The target is Small hydrophilic protein.

Target sequence: MTEVFEQELRAQLALARRALLEARDAEDDHGAQAHAGRIAGLLRIAEQHGIAVPSRSGTEPEPQKES

Starting nanobody, numbered sequentially along the chain: EVQLVESGGGLVQPGGSLRLSCAASGRGLYLGEAAWYRQAPGKGRELVAGIDYLGNTKYADSVKGRFTISRDNAKNTLYLQMNSLRPEDTAVYYCAAEDILDAALRDFNEEHFPYWGQGTLVTVSS

Here is the predicted structure of the unmutated complex.
């Protein structure tokens, strides 16, 4: 059960990171700031529960140019 | 190609005030955790104040009540208001930050910050 919570937290973090990249690419500054705030909130939750999360550079995102 | 540039340092008398600024340059950069560190001659670098993207702050005990860290997320700019300055505050002050996209679990540990400014000298002397 704890593993499910950790997996969901990491999944939400990946989604928020992708959303920020999309907002940045669309030059949607207000949306990007909202997604940055969501990332920060998820990181704080992870910190409070002692959950290790990967950095973006340590996680394989689903970018269009990554091969 | 991300650069942090500090400004606002200088010479000030004890009891005086200075305001440091740190501007991040870089396209599409949104700062995650950010902090001010300082290093006095012959000493190690120490955390002065940290702030996360949500505005939660942490201060070294030696500056609590005198210094205020703040940020402007729209401008990717970090500030340190330093009041009631003492000679022991003399140091080179560095800003440090991370890109929120690369952020991971941390507690303002300096080894977790990939971006650092070159420093601005603050001298408190009568």
């Amino acid at each position: 059960m704890t593993e499910v919570f950790e997996q969901e937290l990491r999944a939400q973090l990946a989604l928020a990171r992708r959303a920020l990249l999309e907002a940045r690419d669309a030059e949607d500054d207000h949306g990007a700031q909202a997604h940055a705030g969501r990332i920060a909130g998820l990181l704080r939750i992870a910190e409070q529960h002692g959950i290790a999360v990967p950095s973006r550079s340590g996680t394989e995102p689903e970018p269009q140019k990554e091969s | 190609e991300v650069q942090l540039v500090e400004s606002g340092g200088g010479l000030v008398q004890p009891g005086g005030s200075l305001r440091l600024s740190c501007a991040a340059s870089g396209r599409g950069l949104y700062l995650g955790e950010a902090a001010w560190y300082r290093q006095a001659p012959g000493k190690g670098r120490e955390l002065v104040a940290g702030i996360d993207y949500l505005g939660n702050t942490k201060y070294a005990d030696s500056v609590k009540g005198r210094f205020t860290i703040s940020r402007d997320n729209a401008k990717n700019t970090l500030y340190l208001q330093m009041n009631s300055l003492r000679p022991e505050d003399t140091a080179v002050y560095y800003c440090a930050a991370e890109d929120i996209l690369d952020a991971a679990l941390r507690d303002f540990n300096e080894e977790h910050f990939p971006y650092w400014g070159q420093g601005t000298l603050v001298t408190v002397s009568s």

All structures, and all effects of substitutions on binding, are computed rather than measured.

## Mutant 1: I100->P, L101->T, R106->G

In the binder's CDR3, I100 rests on target A36, I39 and A40. L101 lies against target R17, L20, L21 and R56, with a backbone hydrogen bond to R17, while R106 has no steady partner. Predicted binding is greatly reduced, and no reliable complex emerges. Disturbing two hydrophobic contacts is a plausible cause, but the three substitutions cannot be separated.

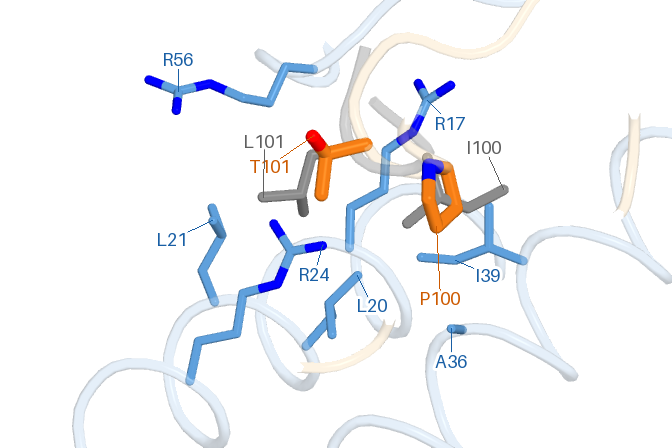
L101->T and I100->P near target R17, L20, A36 and I39, with old side chains gray, new ones orange and target residues blue. The close-ups each come from a single predicted structure, whose polar contacts are dashed; the discussion ignores those that don't recur across predictions.

## Mutant 2: D52->S

Binder D52, in CDR2, only grazes target R44. The serine mutant is expected to be a weaker binder, and its placement is uncertain. The carboxylate may offer a useful attraction to the arginine despite their slight contact.

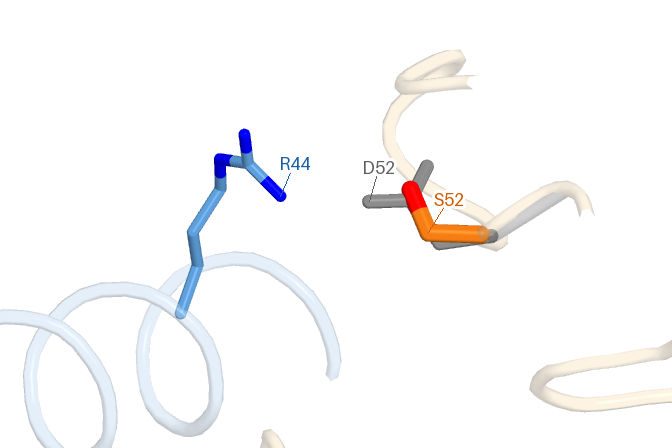
D52->S beside target R44, with the mutant laid onto the earlier pose.

## Mutant 3: L101->V, R106->I

Binder L101 touches target R17, L20, L21 and R56, whereas R106 makes no lasting contact. This mutant is superior by the score and replaces the starting design as the baseline.

V101 keeps the leucine's partners and backbone hydrogen bond, and I106 settles against target L43, R44 and E47. Binder Y30 gains a hydrogen bond to the backbone of target D29 but leaves L20 and R24. The added nonpolar contact at 106 may explain the gain, though neither substitution is tested alone.

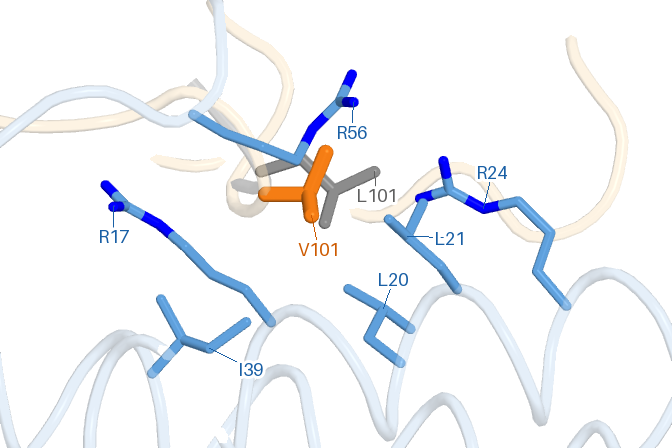
L101->V among target R17, L20, L21 and R56.

## Mutant 4: A103->L

Binder A103 hydrogen-bonds through its backbone to target R17. With leucine here, predicted binding is reduced, so alanine stays. The bond survives and L103 adds contact with target L43, which leaves the loss unexplained by the contacts.

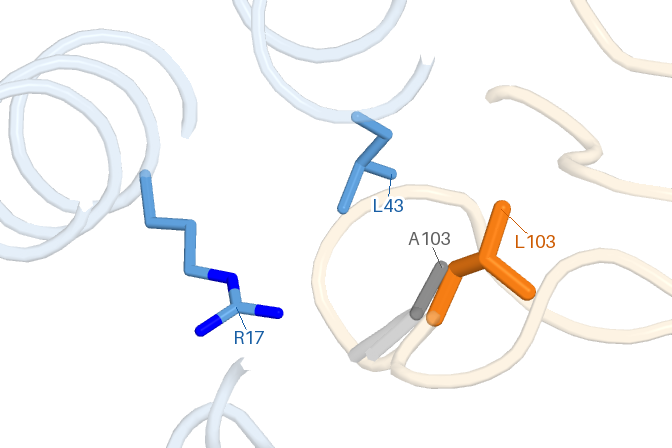
A103->L with target R17 and L43.

## Mutant 5: I100->F

Binder I100 sits on the helical patch formed by target A36, I39 and A40. The mutant is far inferior by the score and is dropped. It cannot be placed on the target with confidence. Both residues are hydrophobic, so shape probably matters: a broad, rigid ring may not fit where isoleucine does.

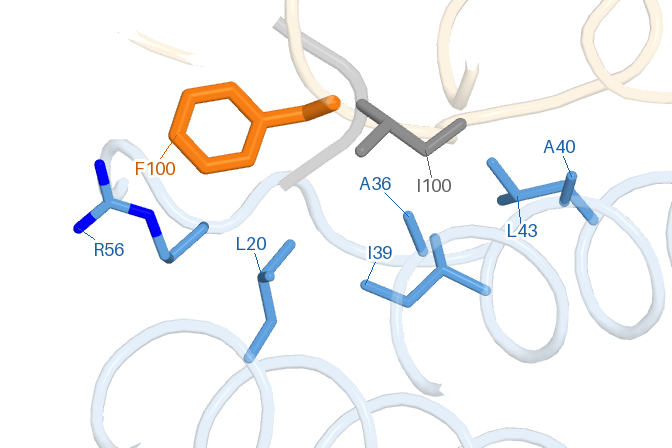
I100->F laid onto the earlier pose, near target L20, A36, I39, A40 and L43.

## Mutant 6: L29->I

In CDR1, binder L29 makes marginal contact with target R24. Predicted binding is essentially unchanged, and the baseline keeps leucine. I29 touches R24 just as lightly, suggesting that the interface hardly distinguishes these isomers.

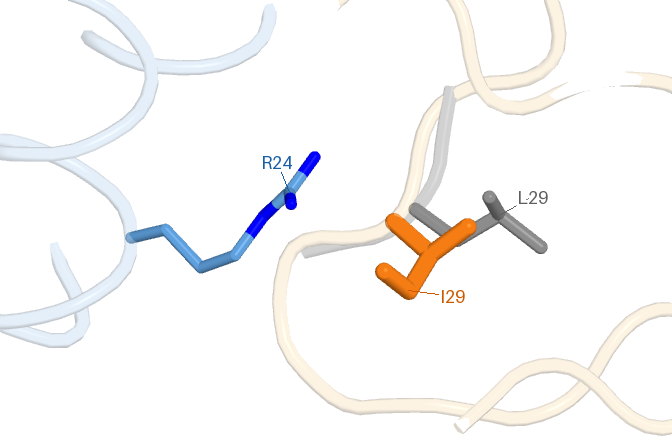
L29->I beside target R24.

## Mutant 7: G28->W

The backbone of binder G28 forms a hydrogen bond with target R24. The tryptophan mutant is expected to be a weaker binder and is not kept.

W28 retains the bond and leans on R24. However, binder Y30 loses its hydrogen bond to the backbone of target D29, and binder D52 loses a salt bridge that it makes to target R44 in the baseline. Accommodating the ring may shift the neighbouring loops.

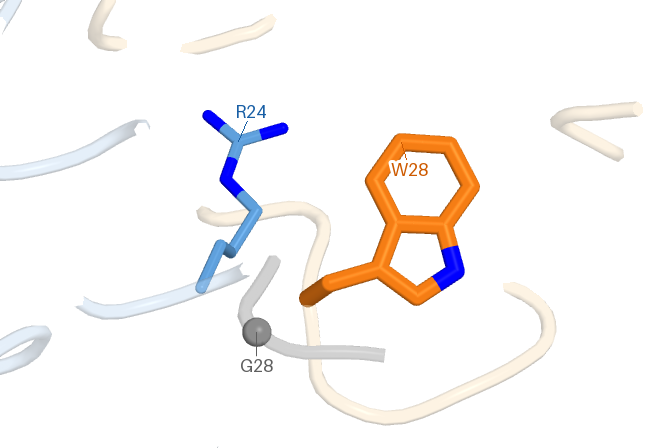
G28->W beside target R24.

## Mutant 8: A104->V

Binder A104 meets S55 in a loop of the target. Predicted binding is improved, and valine enters the baseline. V104 reaches target V53 as well as S55. This extra hydrophobic contact seems to outweigh the loss of a hydrogen bond from binder Y53 to the backbone of target Q33.

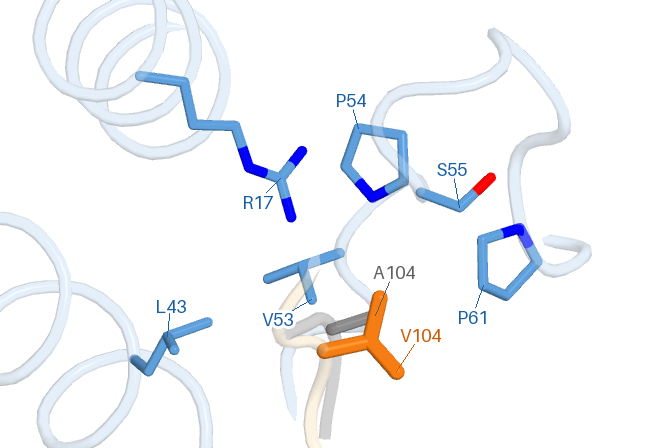
A104->V near target V53, P54 and S55.

## Mutant 9: L31->Y, L105->G

Binder L31 has no persistent contact with the target, while L105 lies against target A46 and E47. The mutant is inferior by the score, and the baseline stands.

Neither new residue engages the target steadily. Binder G28 also loses its hydrogen bond to target R24, and binder I100 loses contact with target A40. Either substitution could be behind this loosening.

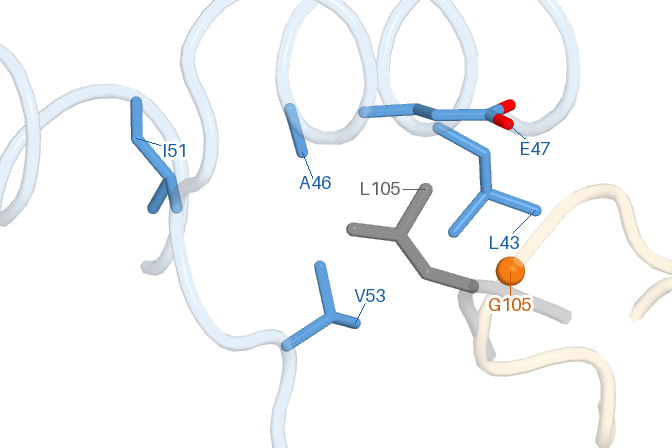
L105->G near target L43, A46 and E47.

## Mutant 10: L31->Y, Y53->W, D107->G

Of these binder residues, only Y53 has a steady partner, target A40. The combination reduces predicted binding and is set aside. W53 covers target A40 and L43, while Y31 and G107 remain unengaged. These contacts do not account for the decline.

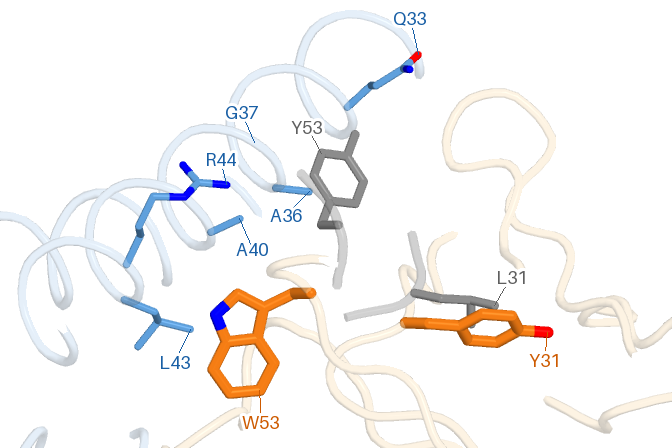
Y53->W and L31->Y, with target Q33, A36, A40 and L43.

## Mutant 11: Y30->S, Y53->W, L105->G

Binder Y30 lies along target A32, Q33 and A36, Y53 touches target A40, and L105 meets target A46 and E47. This mutant is expected to be a stronger binder, and all three substitutions are carried forward.

W53 spreads over target A36, G37 and A40. S30 only brushes its surroundings, and G105 skims target L43. Alanine and glycine leave a shallow helix surface that may suit a flat indole ring, although no single substitution can take the credit. Y53->W and L105->G each fare worse in mutants containing L31->Y, which casts suspicion on that tyrosine.

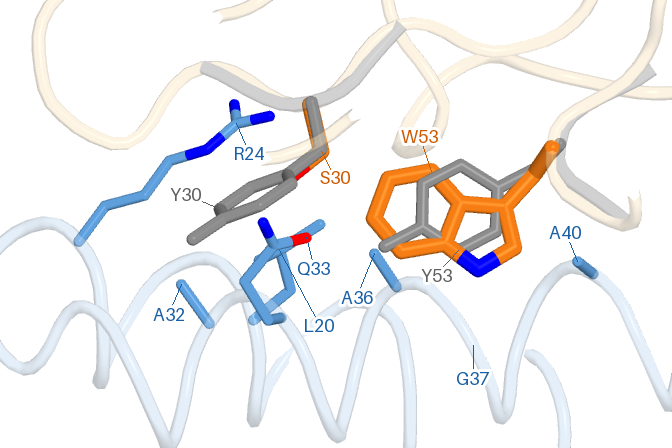
Y30->S and Y53->W along target A32, Q33, A36, G37 and A40.

## Mutant 12: G28->I

Binder G28 holds target R24 through a backbone hydrogen bond. Predicted binding is sharply reduced with isoleucine, so glycine remains. I28 has no stable contact with the target, and the bond is gone. The loop may depend on glycine's small size or its freedom to adopt unusual backbone angles.

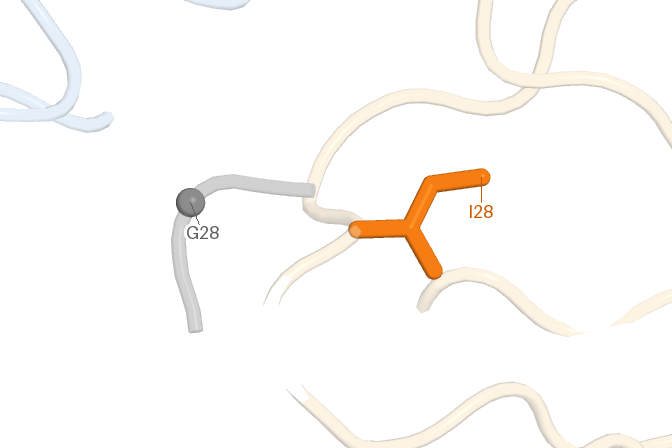
G28->I, with the old binder laid onto the new pose and no target residue close enough to draw.

## Mutant 13: G28->R, G105->F

In the baseline, binder G28 bonds to target R24 and binder G105 lightly touches target L43. The double mutant is far inferior by the score and is discarded.

R28 keeps the backbone bond, adds a hydrogen bond to the backbone of R24 and forms a salt bridge with target D29. F105 rests on target E47. These apparently favorable contacts do not explain the result. A cost of replacing G28 would fit the other mutants at that position, but F105 may also contribute.

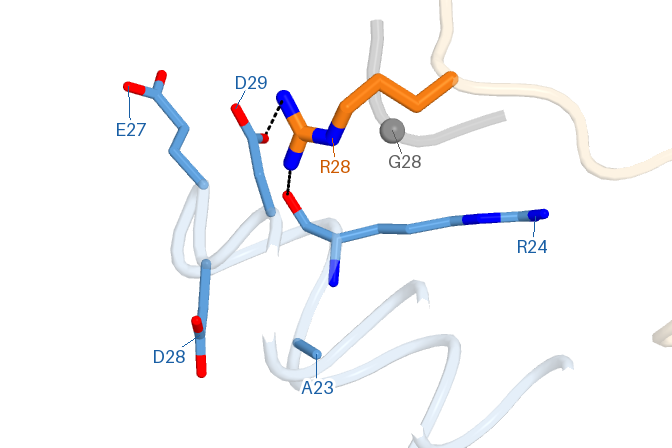
G28->R near target R24, E27, D28 and D29.

## Mutant 14: S30->R

Binder S30 makes only glancing contact with target R24, A32, Q33 and A36. Arginine improves predicted binding and joins the baseline.

R30 forms a salt bridge with target D29, hydrogen-bonds to Q33 and lies against A36. Its length probably lets it cover the helix surface while bringing a positive charge to the carboxylate, which serine cannot do.

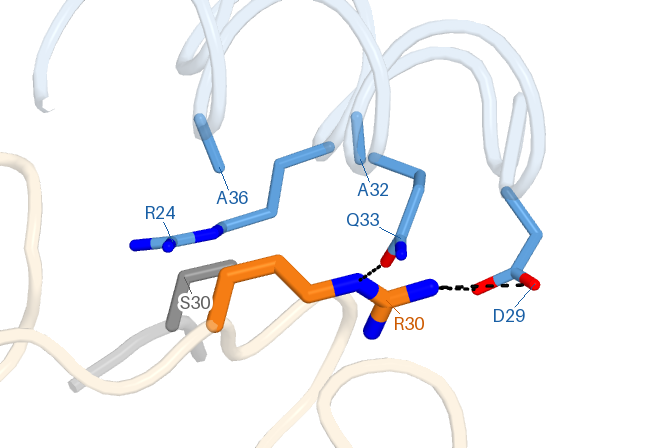
S30->R with target D29, Q33 and A36.

## Mutant 15: L31->Y

Binder L31, which has no steady target partner, is now changed alone. The mutant is expected to be a much weaker binder, and leucine is retained.

No dependable binding arrangement is found. L31 may support the shape of CDR1 in a way that the larger tyrosine cannot. That would also fit mutants 9 and 10, although their baseline differs.

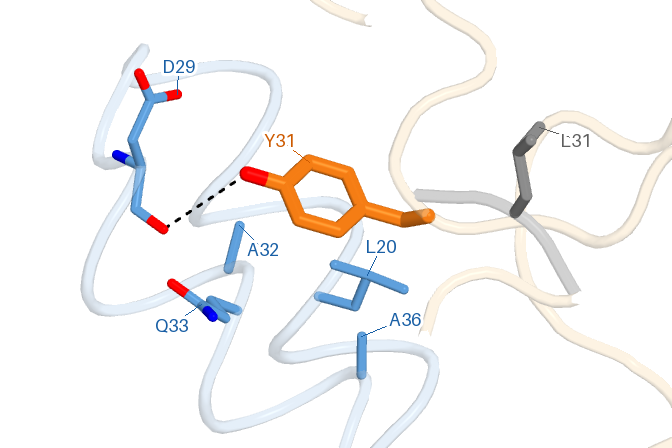
L31->Y with target L20, D29, A32, Q33 and A36.

## Mutant 16: L54->D

In CDR2, binder L54 rests against target A40 and R44. Predicted binding is greatly reduced, and the baseline is kept.

D54 makes a salt bridge with R44 but gives up A40, while binder V104 regains contact with target S55. The ion pair probably cannot repay both the lost hydrophobic contact and the cost of stripping water from a carboxylate.

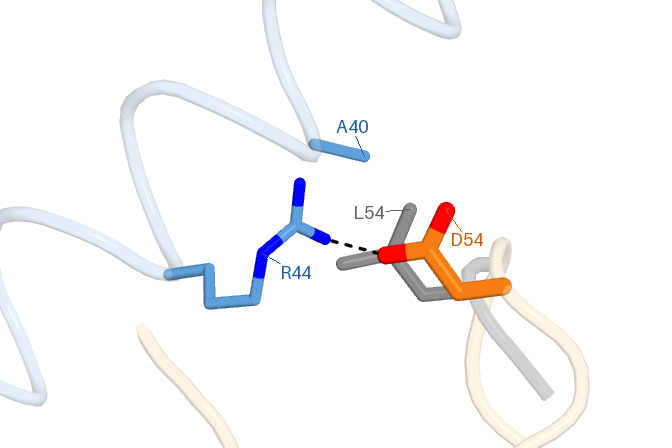
L54->D beside target A40 and R44.

## The resulting design

The best design is mutant 14, which is far superior to the starting nanobody by the score and has a confidently predicted interface. Relative to the start, it carries Y30->R, Y53->W, L101->V, A104->V, L105->G and R106->I.

Final sequence: EVQLVESGGGLVQPGGSLRLSCAASGRGLRLGEAAWYRQAPGKGRELVAGIDWLGNTKYADSVKGRFTISRDNAKNTLYLQMNSLRPEDTAVYYCAAEDIVDAVGIDFNEEHFPYWGQGTLVTVSS

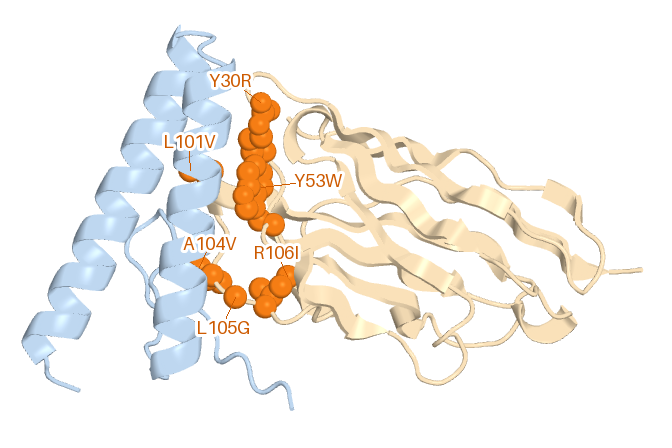
The final complex, with the target pale blue, the binder pale orange and side chains that differ from the start shown as orange spheres.

## What the target wants from a binder

The predictions favor closely fitted nonpolar side chains over the target helix around A36 and A40. Binder I100 and L54 supply aliphatic contact there, and W53, adopted as part of a combination, supplies a flat ring. Compact hydrophobic residues suit the adjoining surface, with binder V101 against target L20 and L21 and binder V104 against target V53.

Polar contacts surround this core. Arginine is favored over serine at binder position 30, where it reaches target D29 and Q33. Binder D99 and D102 form modelled salt bridges with target R24 and R56 respectively, though neither is tested by substitution. The binder's backbone bonds to target R24 at positions 27 and 28, and to target R17 at 101 and 103.

The predictions also favor keeping binder G28, L31 and D52, despite their having little or no side-chain contact with the target. They disfavor phenylalanine at 100, leucine at 103 and aspartate at 54. An added contact, even a salt bridge, is not enough by itself to improve predicted binding.